Q: The target is a plasmid stabilization protein from an unclassified Helicobacter.

Target sequence: MQLLITDRFEYELSRILVFIAKNNPQNAIDFKNSLMIKLQNTISMPYACRISAKFNQENIREFIFKGYTIIYKITENIELLGIYRDNIWGS

Starting nanobody sequence: EVQLVESGGGVVQPGGSLRLSCAASGFTLSTHIMYWYRQAAGIERELIAAIDRNGETLYVDSVKGRFTISRDNSENTMYLQMNSLRAEDTGLYYCARFRLIVKVVSPDSWYIWGQGTLVTVSS

Folding the sequences together gives this model.
Amino acid sequence: MQLLITDRFEYELSRILVFIAKNNPQNAIDFKNSLMIKLQNTISMPYACRISAKFNQENIREFIFKGYTIIYKITENIELLGIYRDNIWGS
Amino acid sequence: EVQLVESGGGVVQPGGSLRLSCAASGFTLSTHIMYWYRQAAGIERELIAAIDRNGETLYVDSVKGRFTISRDNSENTMYLQMNSLRAEDTGLYYCARFRLIVKVVSPDSWYIWGQGTLVTVSS
Repeated sequence: MQLLITDRFEYELSRILVFIAKNNPQNAIDFKNSLMIKLQNTISMPYACRISAKFNQENIREFIFKGYTIIYKITENIELLGIYRDNIWGS
Repeated sequence: EVQLVESGGGVVQPGGSLRLSCAASGFTLSTHIMYWYRQAAGIERELIAAIDRNGETLYVDSVKGRFTISRDNSENTMYLQMNSLRAEDTGLYYCARFRLIVKVVSPDSWYIWGQGTLVTVSS
């Protein structure tokens, strides 16, 4: 099972990392490294996280990480759909 | 086939300037968010600047006002203009792009990196 990064996820994560790094680059490094560990655990147990209430589909799951919501889709792989901090996750 | 090649590093005195280049091949640079990172000896790479798909730029506080990121889409090349260089700017400078597919999640697996170009600021 592989991790697939969508354009939307990349864009959203990049903005978050640049924002965090603006004041302290080490905090952005720590955020990235900690998120990678969480994603590695998610790959090993993809159905352990809750079903995303936004999509309400068995294979679309989400978790909270440092105040951000990560949404992913389970197929033969884990597809990262988005990462956002508030309730404004657009379509 | 995706590659990033940095160039333009060198030795310069404090207060000097350098212009780094990041030539991209295997993809269109303007369709991705592009990053500059630097690495001083013995520490992890740190993000210093980014340019998004729309050409909007962001800088960390330690380089803001001194460094300018830009790109030339016709040459598929990103640049970092570094002015008012200081001894603490010494390090290996990398350009980077996110990977679309990550088979193994590890510290460096999120990005495609260039080989780096060395900047030494010393009197």

A: Every structure and binding outcome discussed here is a computational prediction, not a measurement.

Q: The first trial is p.Asp52Asn, at a binder CDR2 residue with no consistent target contact. What happens?

A: Predicted affinity is lower, so the starting design stays. The model cannot place this variant reliably, which leaves no contacts to explain the drop.

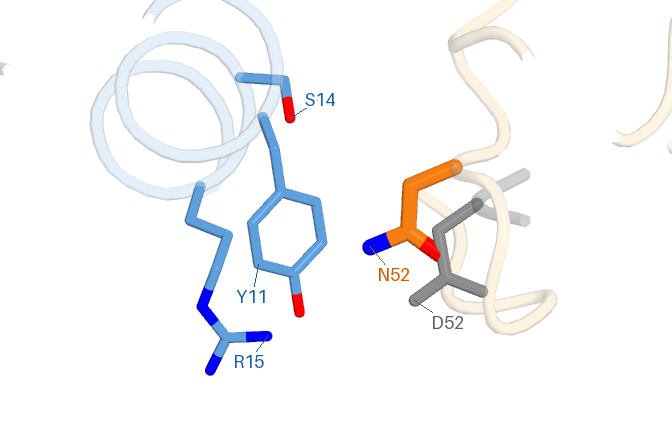
The binder's p.Asp52Asn, with the old side chain gray, the new one orange, and target Tyr11, Ser14 and Arg15 blue. Each close-up shows one of several predicted models, with close polar atoms joined by dashes; the text counts only contacts that most of the models share.

Q: In CDR3, Leu100 pairs its backbone with that of target Ile5. What does p.Leu100Arg do?

A: Predicted affinity is much higher, making this the best design so far. Arg100 keeps the pairing, adds a hydrogen bond to the Ile5 backbone and forms a salt bridge with target Asp7. Its positive charge probably suits this acidic patch. Further along the loop, contacts also form with target Leu3, Ile37 and Gln40.

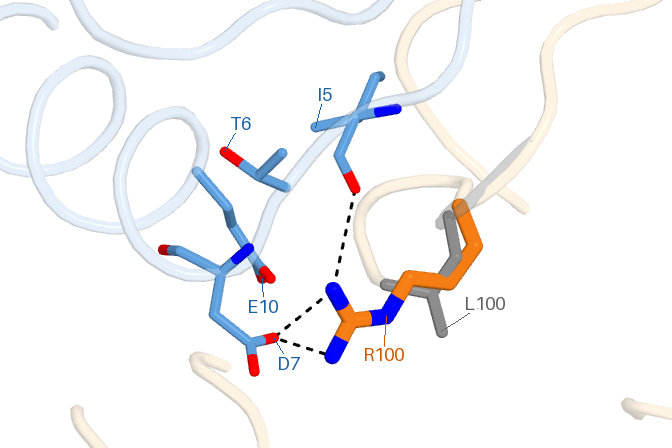
The edit p.Leu100Arg beside target Ile5, Thr6, Asp7 and Glu10.

Q: With Arg100 carried forward, what about p.Arg53Tyr, where the CDR2 arginine has no lasting contact?

A: Predicted affinity is about the same, and the edit is dropped. Tyr53 only grazes target Tyr11. Binder Asp52 and Glu56 gain salt bridges to target Arg15, without evident benefit.

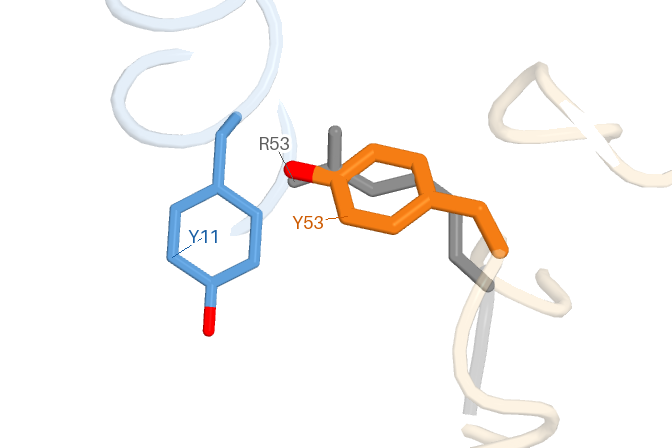
The edit p.Arg53Tyr near target Tyr11.

Q: Val102 in CDR3 rests against target Leu3, and their backbones hydrogen-bond. How does p.Val102Tyr fare?

A: By the model, it is far less likely to bind. Tyr102 keeps those contacts and also reaches target Ile5 and Met36, but binder Ile101, Pro107 and Trp110 lose contact with target Gln2, Asn33 and Leu80, respectively. The bulky ring may push the loop out of position.

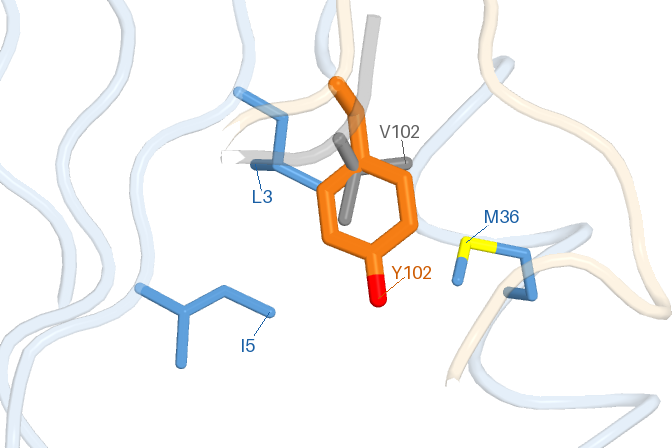
The edit p.Val102Tyr with target Leu3, Ile5 and Met36.

Q: And p.Ser106Thr, at a CDR3 serine that just brushes target Met36?

A: Predicted affinity holds level, so serine stays. Threonine makes the same faint contact, suggesting its extra methyl group has little to do.

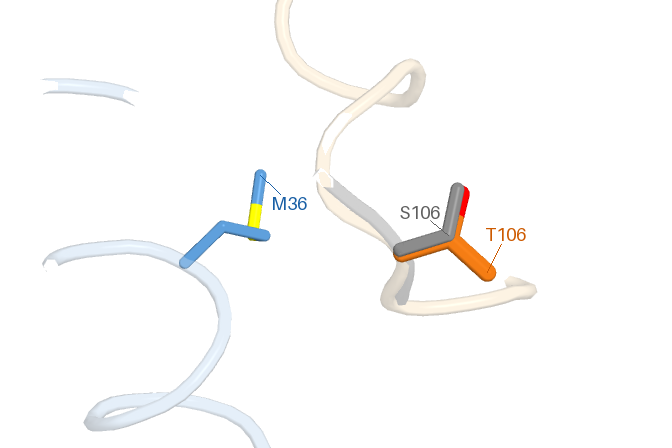
The edit p.Ser106Thr near target Met36.

Q: Next is p.Val102Leu + p.Trp110Gln. Val102 lies along target Leu3. Trp110, also in CDR3, nestles among target Ile5, Phe9, Leu13, Lys32, Leu35, Met36, Leu39 and Leu80, hydrogen-bonding to the Lys32 backbone. What follows?

A: Predicted affinity is much lower. Leu102 keeps its hold on Leu3 and adds target Ile5, but Gln110 merely skims Lys32. Emptying a hydrophobic pocket is the likely cause, though this trial cannot separate the edits.

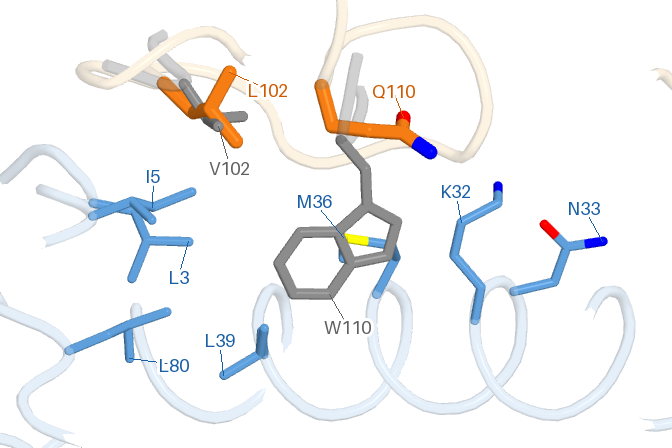
The edits p.Val102Leu + p.Trp110Gln with target Leu3, Ile5, Lys32, Met36 and Leu39.

Q: Back at binder Arg53, which lacks a steady partner, what does p.Arg53Thr give?

A: There is no real change in predicted affinity, and arginine stays. Threonine finds no partner either, so this position seems to contribute little.

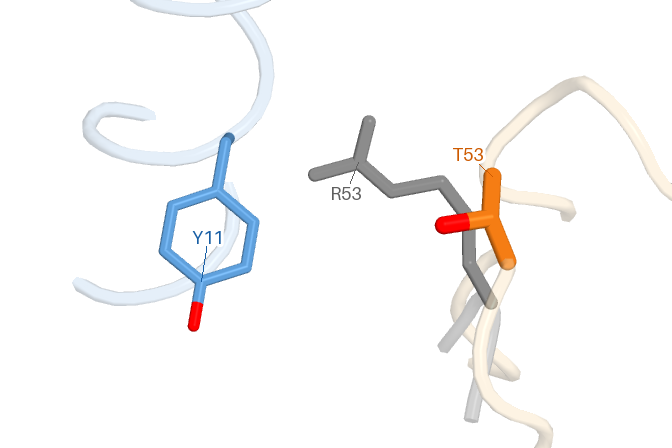
The edit p.Arg53Thr near target Tyr11.

Q: Ser109 in CDR3 lightly touches target Met36. What about p.Ser109Glu?

A: The model makes this variant less likely to bind. Glu109 touches Met36 just as lightly, while binder Val105 loses its hydrogen bond to target Gln40 and Pro107 leaves target Ile37. The longer, charged side chain may unsettle the loop.

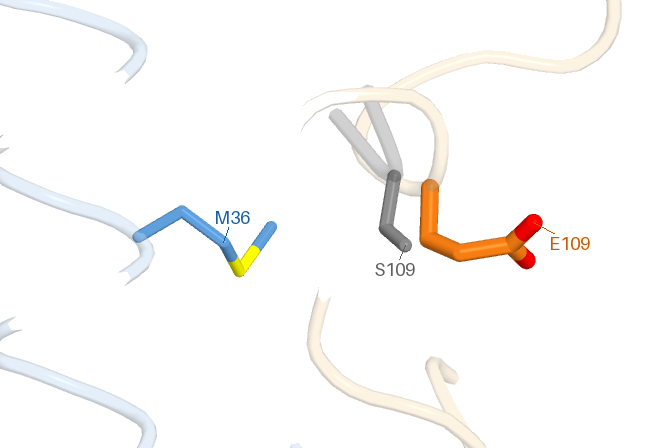
The edit p.Ser109Glu near target Met36.

Q: What does p.Trp110Asn do alone, replacing the ring held among target Phe9, Leu13, Leu39 and their neighbors?

A: It gives far lower predicted affinity. Asn110 makes only glancing contact with target Lys32 and Met36, and binder Pro107 loses target Ile37. A small polar amide apparently cannot fill this greasy pocket.

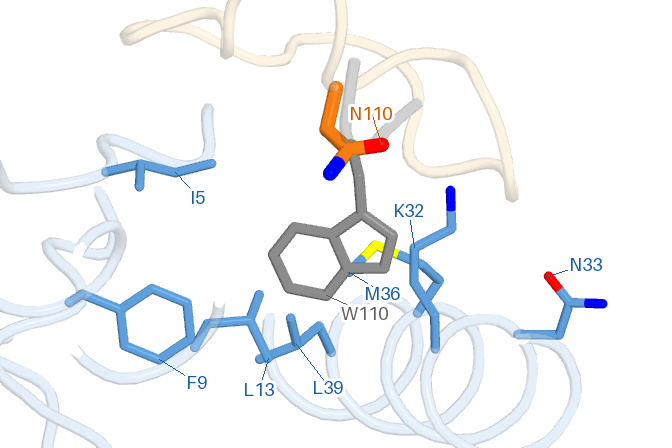
The edit p.Trp110Asn with target Ile5, Phe9, Leu13, Lys32, Met36 and Leu39.

Q: Ile33 in CDR1 leans on target Tyr11, and binder Val102 on target Leu3. How does p.Ile33Ala + p.Val102Ser do?

A: Binding is much less likely, by the model, and no reliable arrangement of the complex emerges. Both edits remove hydrophobic bulk, which may matter, but neither can be singled out.

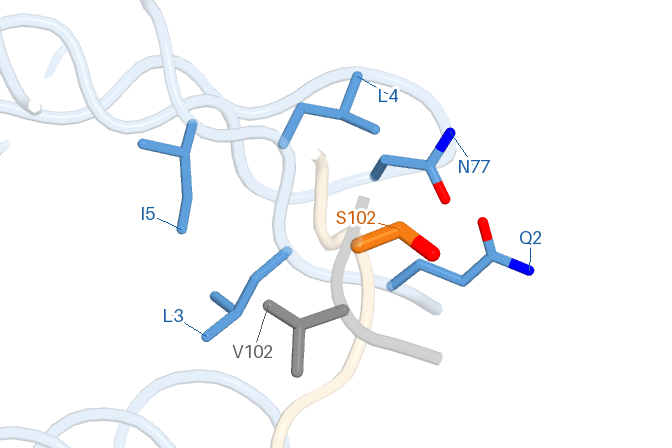
The edit p.Val102Ser, with the variant overlaid on the earlier design's pose, near target Gln2, Leu3, Leu4, Ile5 and Asn77.

Q: What about p.Ser106Asn, at the binder serine that skims target Met36?

A: Predicted affinity is essentially unchanged, and the edit is not kept. Asn106 brushes target Met36 and Gln40, while binder Pro107 loses target Ile37. As with threonine, the position looks peripheral.

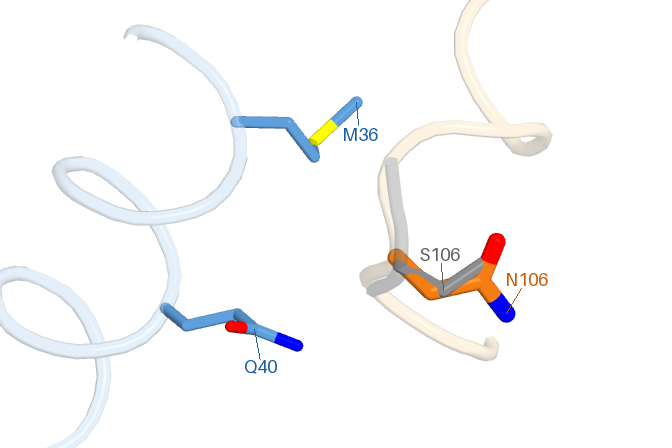
The edit p.Ser106Asn near target Met36 and Gln40.

Q: Binder Ile33 touches target Tyr11, and Lys103 in CDR3 touches target Gln2. What comes of p.Ile33Arg + p.Lys103His?

A: The variant is about as likely to bind, by the model, so neither edit is kept. Arg33 forms salt bridges with target Asp7 and Glu10, and His103 hydrogen-bonds to Gln2. Contacts with target Leu13, Val18 and Gln40 are lost elsewhere, perhaps cancelling the gains.

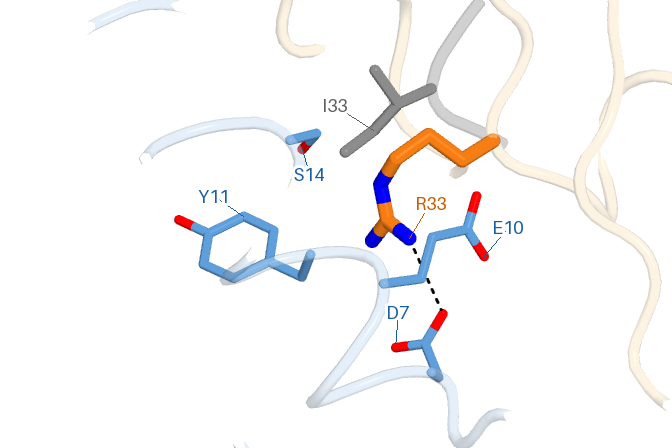
The edit p.Ile33Arg with target Asp7, Glu10, Tyr11 and Ser14.

Q: And p.Ile33Met, replacing that same isoleucine against target Tyr11?

A: Predicted affinity is higher, and Met33 joins Arg100 in the best design so far. Methionine settles against target Ser14. Its flexible, unbranched side chain may follow the helix surface better than isoleucine does.

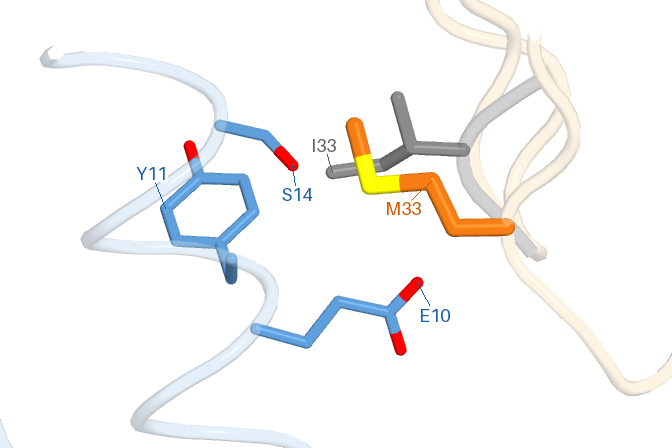
The edit p.Ile33Met with target Glu10, Tyr11 and Ser14.

Q: In CDR3, Phe98 contacts target Ile5, Glu10 and Leu13. Val105 contacts target Met36, Gln40 and Ile43, with a backbone hydrogen bond to Gln40. What does p.Phe98Met + p.Val105Pro do?

A: By the model, this design is more likely to bind, and both edits carry forward. Met98 retains Ile5 and Glu10, while Pro105 retains Met36, Ile43 and the hydrogen bond. Some packing is lost, including binder Trp110 against target Leu80, so the contacts do not explain the gain. Proline may stiffen the loop usefully, but either edit could be responsible.

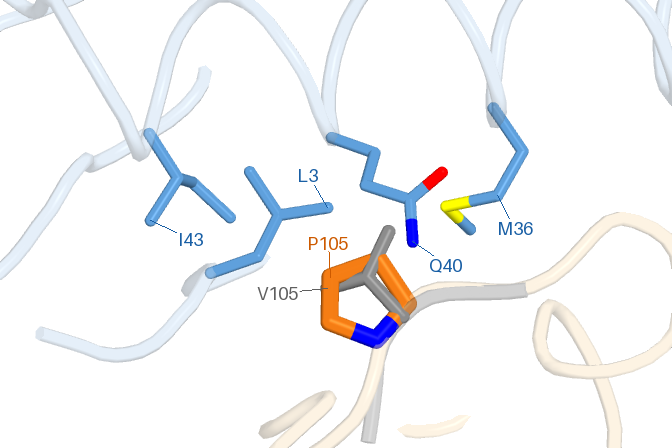
The edit p.Val105Pro with target Leu3, Met36, Gln40 and Ile43.

Q: Ile101 in CDR3 sits against target Gln2 and Leu4. How does p.Ile101Val compare?

A: Predicted affinity is similar, so isoleucine remains. Valine reaches the same residues, which suggests the extra carbon is dispensable.

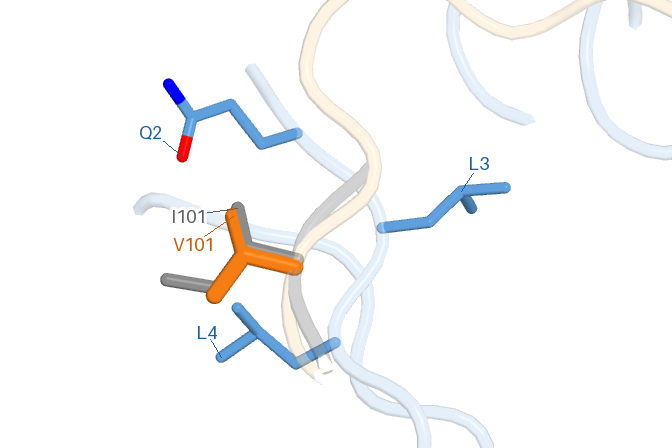
The edit p.Ile101Val with target Gln2, Leu3 and Leu4.

Q: What of p.Val102Met + p.Trp110Tyr, changing the valine beside target Leu3 and the tryptophan in the hydrophobic pocket?

A: Predicted affinity is far lower. Met102 adds contacts with target Ile5 and Met36. Tyr110 touches target Leu13, Lys32 and Met36, but misses Ile5, Phe9, Leu35, Leu39 and the hydrogen bond to Lys32. The smaller ring probably underfills the pocket, though crowding by Met102 could contribute.

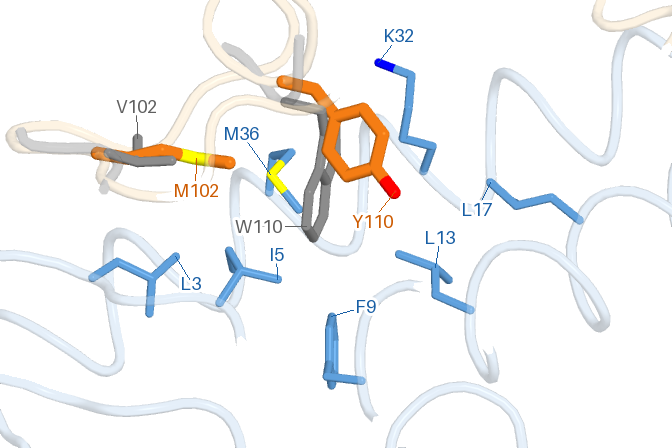
The edits p.Val102Met + p.Trp110Tyr with target Leu3, Ile5, Phe9, Leu13, Lys32 and Met36.

Q: In CDR3, Val104 has no regular target contact and Ser106 grazes target Met36. What about p.Val104Ser + p.Ser106Asn?

A: Predicted affinity hardly moves, and neither edit is retained. Ser104 still has no partner and Asn106 still grazes Met36, consistent with both lying outside the core interface.

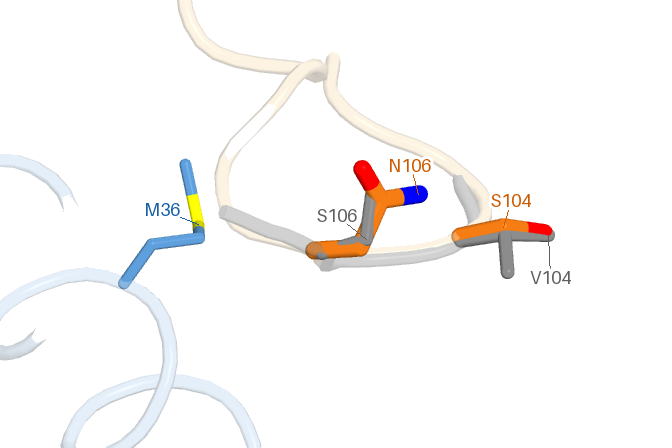
The edits p.Val104Ser + p.Ser106Asn near target Met36.

Q: Binder Trp110 still occupies its pocket and hydrogen-bonds to target Lys32. What does p.Trp110Asn do now that Met33, Met98 and Pro105 are present?

A: The variant is again much less likely to bind, by the model. Asn110 rests only on target Met36, binder Pro105 loses target Met36 and Gln40, and Pro107 loses target Ile37. The tryptophan seems to anchor this whole stretch of the loop.

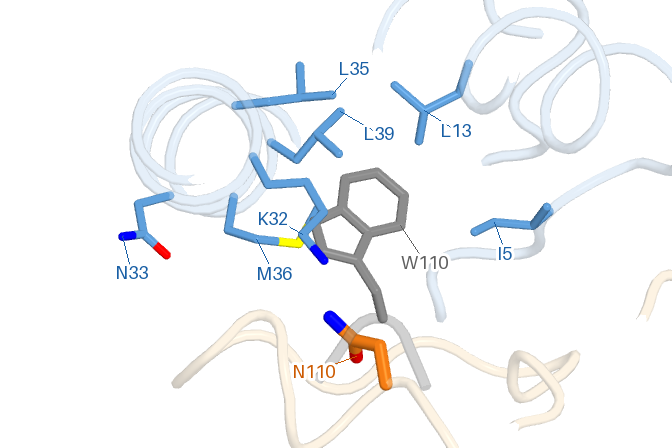
The edit p.Trp110Asn with target Ile5, Leu13, Lys32, Leu35, Met36 and Leu39.

Q: Leu58 in CDR2 lies across target Ser14, Arg15 and Val18. What happens with p.Leu58Gly?

A: Predicted affinity stays about level, and leucine is kept. Glycine scarcely reaches Val18, but binder Tyr35, Glu46 and Leu47 gain contacts with target Ser14, Pro25 and Leu17, respectively. A small shift may make up for the missing side chain.

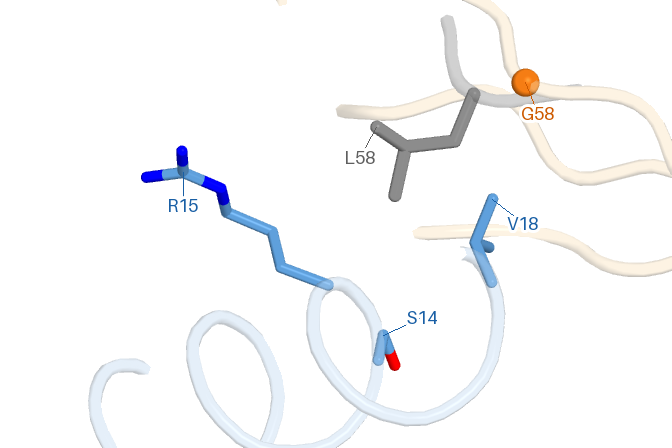
The edit p.Leu58Gly with target Ser14, Arg15 and Val18.

Q: Which design is best overall?

A: The one carrying p.Ile33Met + p.Phe98Met + p.Leu100Arg + p.Val105Pro. Its predicted affinity is much higher than that of the starting design, and its interface is modelled with confidence.

Final sequence: EVQLVESGGGVVQPGGSLRLSCAASGFTLSTHMMYWYRQAAGIERELIAAIDRNGETLYVDSVKGRFTISRDNSENTMYLQMNSLRAEDTGLYYCARMRRIVKVPSPDSWYIWGQGTLVTVSS

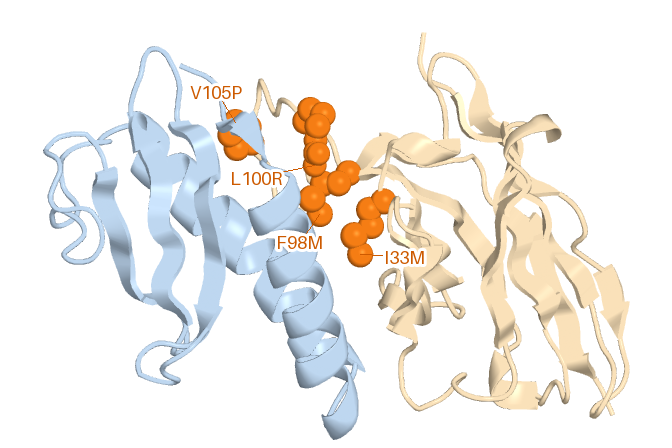
The final complex, with the target pale blue, the binder pale orange and side chains that differ from the start as orange spheres.

Q: What does this target want from a binder?

A: The predictions favor a CDR3 that pairs with the target's first strand and plugs the hydrophobic pocket between its helices. Binder positions 100 and 102 supply the backbone pairing with target Ile5 and Leu3. Arginine suits position 100, where it reaches target Asp7 and Glu10 in the final design, and compact valine suits 102. Tryptophan at 110 fills the pocket.

Around that core, they favor methionine at binder position 33, against target Glu10, Tyr11 and Ser14, and Met98 with Pro105, supported only as a pair. Binder positions 53, 58, 101, 104 and 106 tolerate the replacements tried.

They disfavor a small polar residue at 110, bulky tyrosine at 102, glutamate at 109 and, for unclear reasons, asparagine at 52. Added contacts, even salt bridges, do not reliably raise predicted affinity when others are lost along the way.